Designing a minibinder against the chaperone NapD

The surface that the binder covered was a face of beta strands on the chaperone NapD from Hahella, with greasy and aromatic side chains lying among polar and charged ones. The binder was a helical protein of 76 residues. Every structure and binding effect described here came from computation, and none was measured.

The target sequence, possibly a single domain, was: MEQDEHIVSFLIQCAPQRVTFLSQQLHQPPTQEVTHSEHVGKIVVVMATTCRETVSNFLNDTPHLAGVYSVNLIYHHCERASELDRNMS

The starting binder was: SRREREKAFIFAKFIEQFMDEDINEDSIEEAARVLRENFDKEEIREVRKALRRLAEQSSDDEQARNLKRLESALEQ

The predicted pose of the binder on its target:
């Protein structure tokens, strides 16, 4: 199964008092890294997935979480699985 | 890959900084230096495209201007 891997990062702007709770809530598969600053209502999420729909669902669903003001996609890198992996899957 | 996730994180942290505070020339030059250390020339072209897109999407004129300043600093 030859698939493209999507590596995406997002900036989430939110109420500062919600930052820690939201960061913990968002730190679940398929997110890879979640960081925040306690005094600033900003959360960085890095996600790696082979499912393009996971990226779009994050963009569509996350703004609806309580205290989220916006979600901006920052970086989207797409890379292919190894040519060797294609024949072994 | 782990390396590509690290690069995505590095870029995202600079965007976070540039949307949150007044940015001086030293900060722009530092960001450009770090991005060049972590992204090769072809990848820098993609970073510049992303900066242009983010500047176009920004509703804050100062933030858009600062993103364009970083984009221009990567021109080489």
């Amino acid at each position: 199964m030859e698939q493209d891997e999507h590596i995406v990062s997002f900036l989430i702007q939110c109420a500062p008092q919600r930052v820690t709770f939201l960061s913990q809530q968002l730190h679940q598969p398929p997110t890879q890294e979640v960081t925040h600053s306690e005094h600033v209502g900003k959360i960085v999420v890095v996600m790696a997935t082979t499912c393009r729909e996971t990226v779009s669902n994050f963009l569509n669903d996350t703004p609806h979480l309580a205290g989220v003001y916006s979600v901006n996609l920052i970086y989207h890198h797409c890379e292919r699985a190894s040519e060797l992996d294609r024949n072994m899957s | 890959s782990r390396r590509e996730r690290e690069k995505a994180f590095i870029f995202a942290k600079f965007i976070e900084q540039f949307m949150d505070e007044d940015i001086n020339e030293d900060s722009i030059e530092e960001a450009a230096r770090v991005l060049r250390e972590n992204f090769d020339k072809e990848e820098i072209r993609e970073v510049r495209k992303a900066l242009r897109r983010l500047a176009e999407q920004s509703s804050d004129d100062e933030q858009a201007r600062n993103l364009k300043r970083l984009e221009s600093a990567l021109e080489q």

The binder's first helix lay across the target's Ile7, Val44, Val46, Ile74 and Tyr75, with further contacts from a loop and the third helix. Each round made changes to the working design, the best so far, and was judged against it.

The first round tried Ala12Glu, which made the binder far less likely to bind, by the model. Ala12, in the first helix, had rested against the target's Val44, and the variant could not be placed reliably. A larger, charged side chain probably had neither room nor water in that greasy spot.

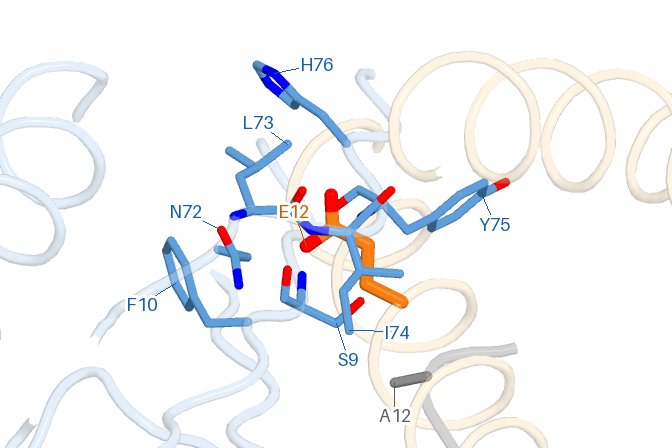
Ala12Glu laid onto the earlier pose near the target's Ile74 and Tyr75, with the old side chain gray, the new one orange and target residues blue. Only one of the repeated predictions is pictured each time, with dashes for its possible hydrogen bonds; the text counts only contacts that most of the models share.

Ile15Met, a turn further along, was expected to reduce affinity sharply. Ile15 had leaned on the target's Ile74, and with methionine the binding mode became uncertain. Both residues are hydrophobic, so the compact, branched shape of isoleucine may have mattered.

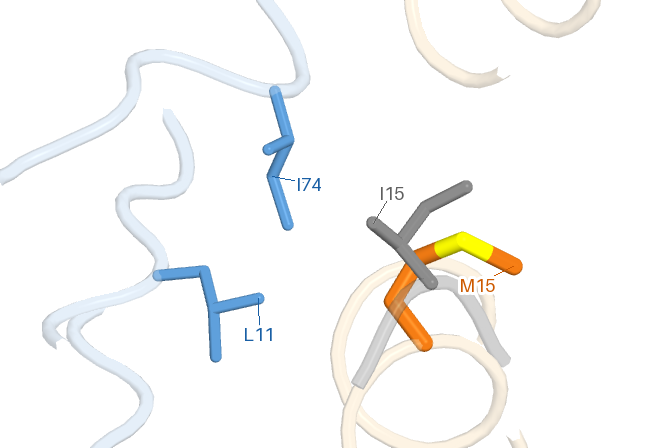
Ile15Met beside the target's Leu11 and Ile74.

Next came Glu4Asn + Asp20Trp, and predicted affinity fell steeply. At opposite ends of the first helix, Glu4 had lain against the target's Ile7 and His77, and Asp20 had formed a salt bridge with its Lys42. No dependable complex emerged, and either change could have been responsible.

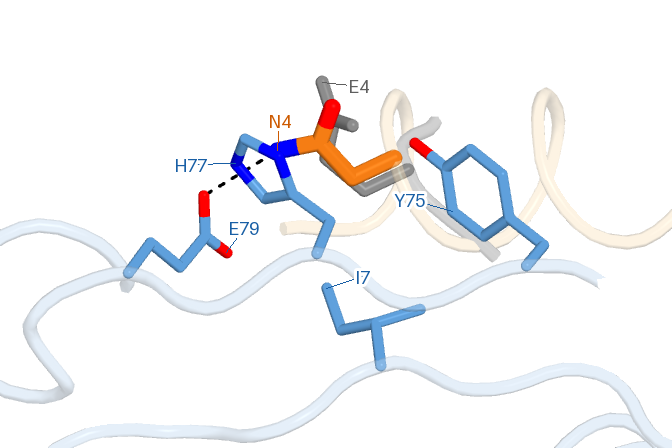
Glu4Asn with the target's Ile7, Tyr75, His77 and Glu79.

With Val47Ile, in the third helix, the binder was less likely to bind, by the model. Valine had only grazed the target's Tyr75, whereas isoleucine pressed against it. The added contact did not explain the loss, though crowding was a possibility.

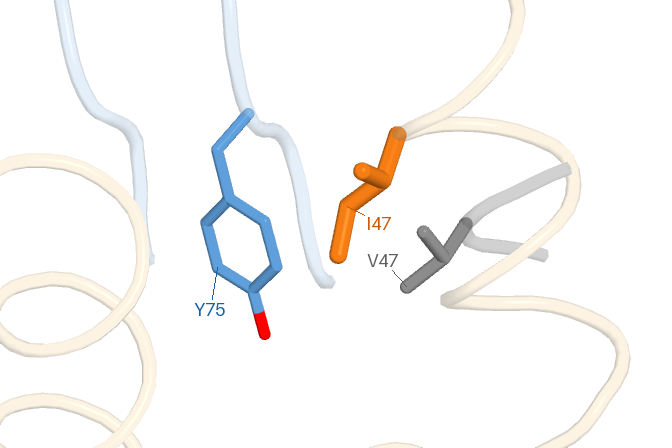
Val47Ile next to the target's Tyr75.

Ala8Tyr + Asp20Gln was expected to reduce affinity. Ala8, in the first helix, had touched the target's Tyr75, and the new ring reached Ile7 as well. Neutral Gln20, however, gave up the salt bridge to Lys42 and only brushed the target's Ser37. The lost charge pair or the bulk at position 8 might have been the cost.

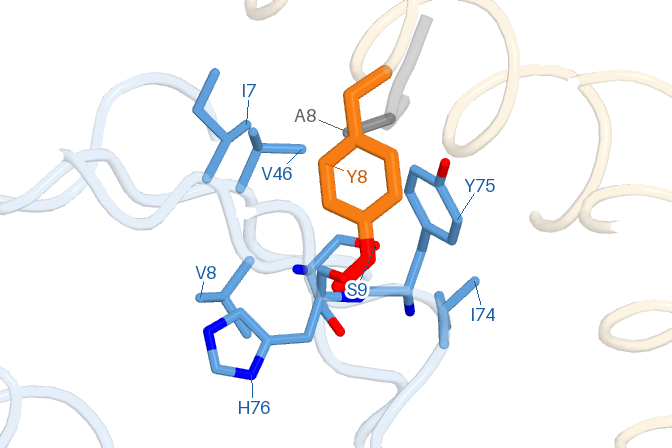
Ala8Tyr among the target's Ile7, Ser9, Val46 and Tyr75.

Round six, Glu16Asp + Leu54Ser, left the binder much less likely to bind, by the model. Glu16 in the first helix had met the target's Val44, and Leu54 in the third its Ile74. Both side chains became shorter and the pose was no longer trustworthy, but this round could not separate their effects.

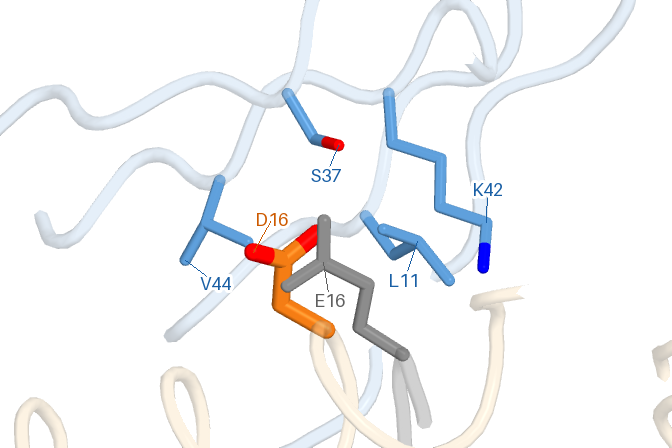
Glu16Asp near the target's Leu11, Ser37, Lys42 and Val44.

For Ile15Leu + Asp20Lys, the expectation was a large reduction in affinity, and no convincing arrangement was found. Leucine moved the branch point of the side chain facing the target's Ile74, while lysine put a positive charge where an acid had paired with its Lys42. Poor fit, repulsion or both could have been at work.

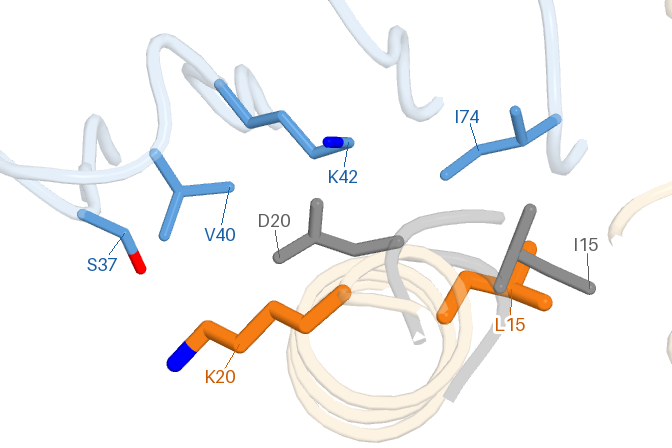
Ile15Leu + Asp20Lys with the target's Ser37, Val40, Lys42 and Ile74.

Glu4Leu made binding less likely, by the model. Leucine kept the contacts with the target's Ile7 and His77 and touched its Glu79 without the former like-charge pairing. The binder's Ala8 even gained a backbone hydrogen bond to the target's Ser9. These contacts did not account for the decline, but removing the charge was evidently not enough.

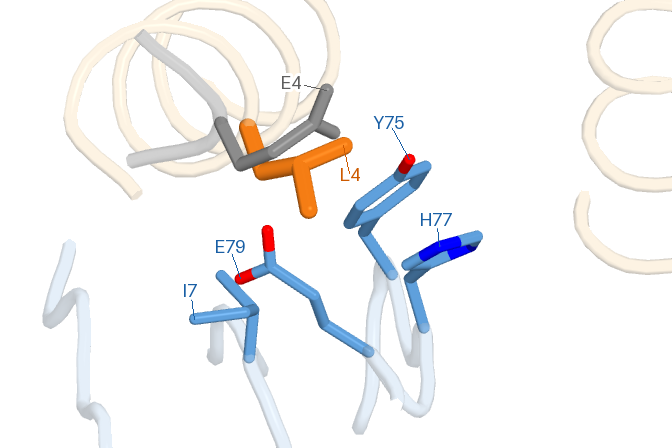
Glu4Leu beside the target's Ile7, Tyr75, His77 and Glu79.

Ile15Gln was expected to reduce affinity greatly. A polar amide replaced the hydrocarbon that had met the target's Ile74, and the binder's placement became doubtful. Together with the methionine result, this suggested that the site needed both greasiness and a particular shape.

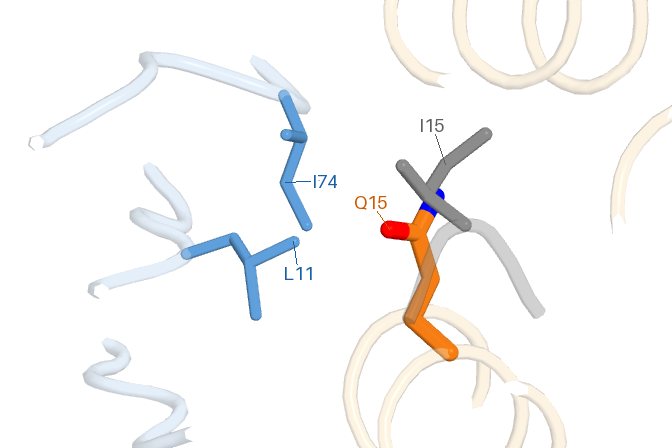
Ile15Gln facing the target's Leu11 and Ile74.

After Met19Arg, the binder was far less likely to bind, by the model. Met19, late in the first helix, had lain against the target's Leu11, and the variant had no credible docked position. Arginine plausibly brought an unwelcome charge to a hydrophobic contact near the target's positive Lys42.

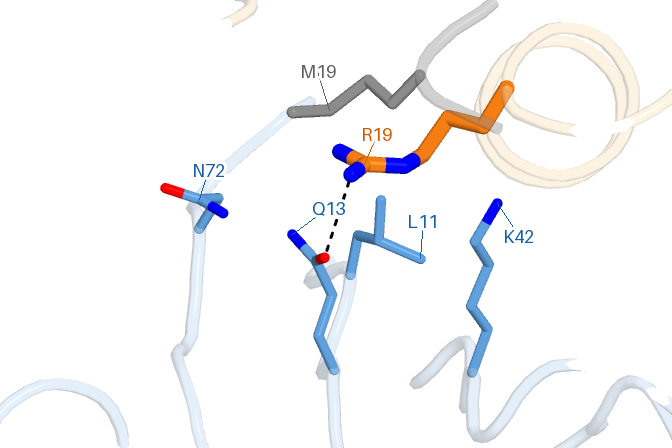
Met19Arg among the target's Leu11, Gln13, Lys42 and Asn72.

Round eleven tested Glu16Asp alone, and expected affinity dropped steeply. Where glutamate had reached the target's Val44, aspartate left the whole pose in doubt. The charge was unchanged, so the likely cause was shorter reach or aspartate's poorer fit in a helix. This change could have sufficed for the loss in round six, leaving the effect of Leu54Ser unknown.

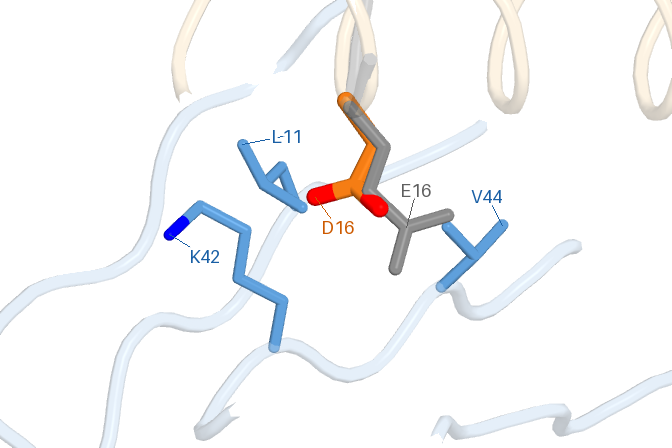
Glu16Asp laid onto the earlier pose, with the target's Leu11, Lys42 and Val44.

Arg5Ala + Glu46Gln was expected to enhance affinity, and both changes entered the working design. Arg5, in the first helix, had stretched over the target's Ile7, Gln32 and Ala48, while alanine made only light contact with its Ile7 and Val46. Binder position 46, in the third helix, had no lasting contact before or after. The hydrogen bond from Ala8 to the target's Ser9 appeared again. Removing a long, charged side chain may have let the helix settle, but neither change was tested alone.

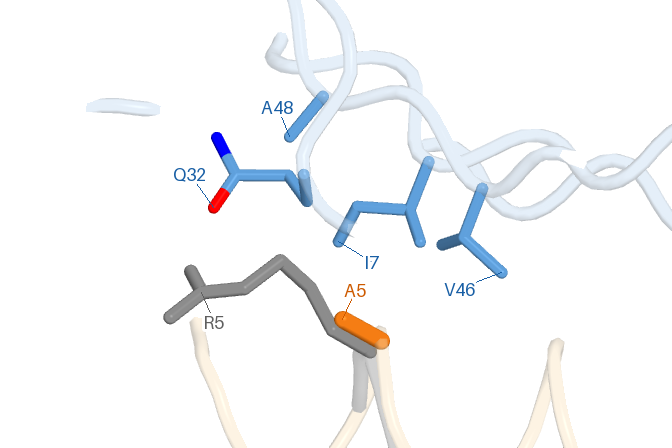
Arg5Ala near the target's Ile7, Gln32, Val46 and Ala48.

Glu4Tyr made the binder more likely to bind, by the model, and was carried forward. Tyrosine kept the contacts with the target's Ile7 and His77 without placing an acid beside its Glu79. The binder's Lys7 and Glu43 gained contact with the target's Tyr75, while Ser1 lost a backbone hydrogen bond to the target's Glu5, Phe11 left Ile74 and Glu16 left Val44. Since leucine had also removed the charge, the flat ring probably contributed, although leucine had been tried in an earlier background.

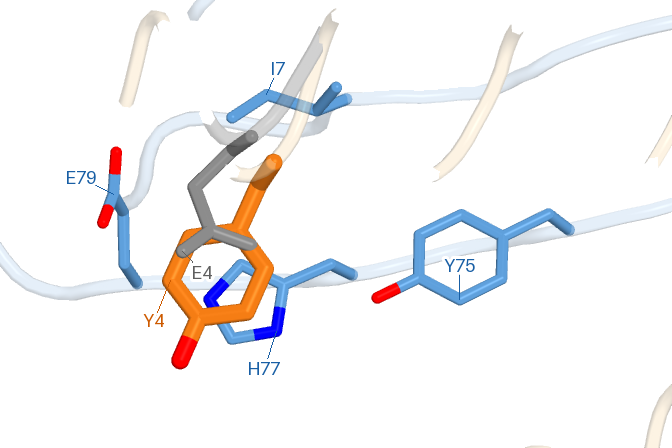
Glu4Tyr with the target's Ile7, Tyr75, His77 and Glu79.

Glu43Arg + Arg53Ile, both in the third helix, was expected to reduce affinity severely. Glu43 had hydrogen bonded to the target's Tyr75; arginine still touched that ring but bonded to His77 instead. Arg53 had skimmed the target's Asn72 and Leu73, and isoleucine skimmed only Asn72. The binder's Asp20 also lost its snug contact with the target's Lys42. The redirected hydrogen bond was a plausible cause, though it was not isolated.

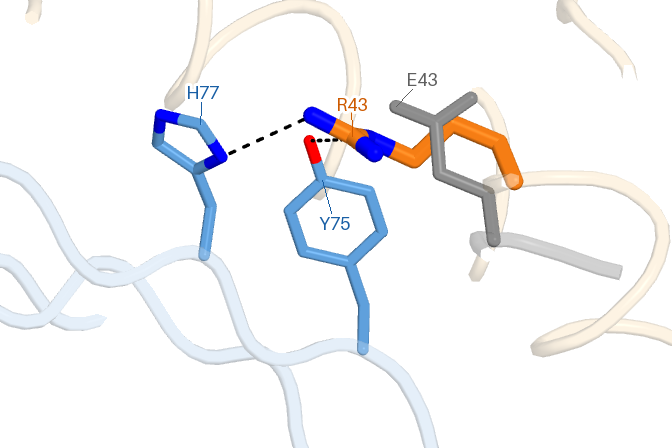
Glu43Arg beside the target's Tyr75 and His77.

Ser1Ala, at the binder's tip, lowered the modelled likelihood of binding. Both residues made only glancing contact with the target's Glu5, Ile7 and Glu79, so the local contacts offered no explanation. Far away, the binder's Asp20 again loosened against the target's Lys42.

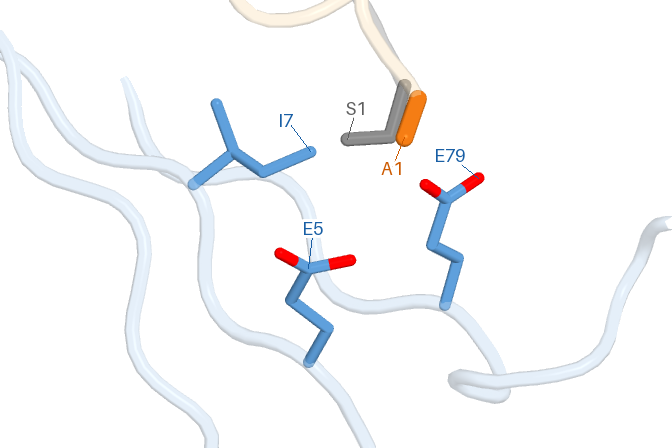
Ser1Ala near the target's Glu5, Ile7 and Glu79.

Phe11Ala, in the first helix, was expected to enhance affinity and was kept. Alanine still touched the target's Tyr75. Meanwhile the binder's Ile15 regained contact with the target's Ile74, Glu16 with Val44, and the loop residue Phe39 with Tyr75. The large ring had perhaps kept its neighbours from seating properly.

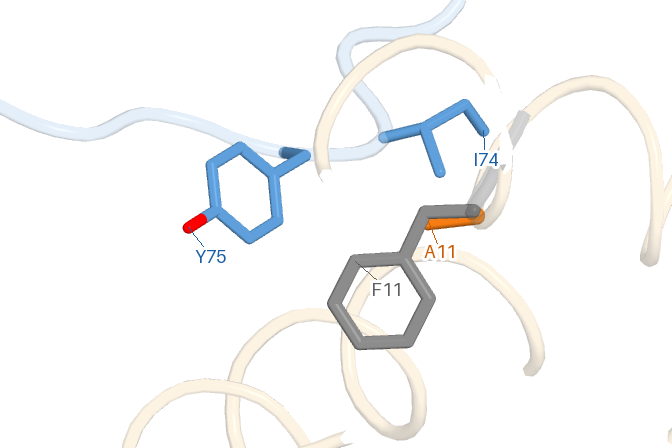
Phe11Ala next to the target's Ile74 and Tyr75.

The best design overall thus carried Glu4Tyr + Arg5Ala + Phe11Ala + Glu46Gln. By the model, it was far more likely to bind than the starting design, and its interface was predicted with confidence. In this complex the binder's Gln46 had found a hydrogen bond to the backbone of the target's His76.

The final sequence was: SRRYAEKAFIAAKFIEQFMDEDINEDSIEEAARVLRENFDKEEIRQVRKALRRLAEQSSDDEQARNLKRLESALEQ

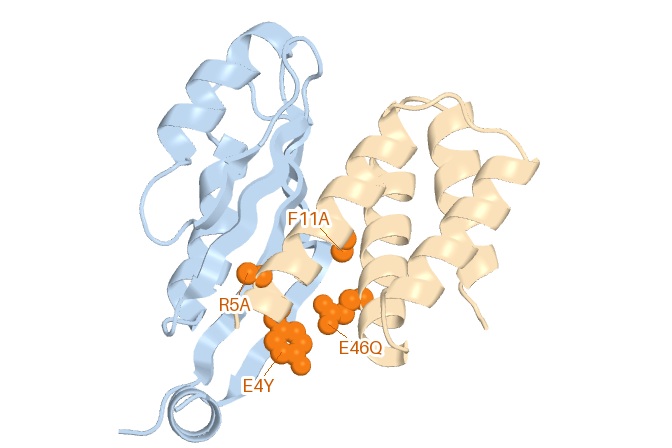
The final complex, with the target pale blue, the binder pale orange and the side chains that differ from the start as orange spheres.

Taken together, the predictions favored a closely fitted first helix over the target's Val44, Ile74 and Tyr75. They favored alanine at binder positions 11 and 12, isoleucine at 15 against the target's Ile74, and tyrosine at 4 against its Ile7 and His77. Further along, they preferred full-length glutamate at 16 and methionine over arginine at 19. With less certainty, because these positions changed only in pairs, they supported alanine at 5 and 8, glutamine at 46, aspartate at 20 for the target's Lys42 and glutamate at 43 for its Tyr75. The binder's Phe9 and Phe39 also contributed contacts but were never varied. The predictions argued against charged or polar groups at 12, 15 and 19, extra bulk around the target's Tyr75, and assuming that a similar side chain would fit equally well.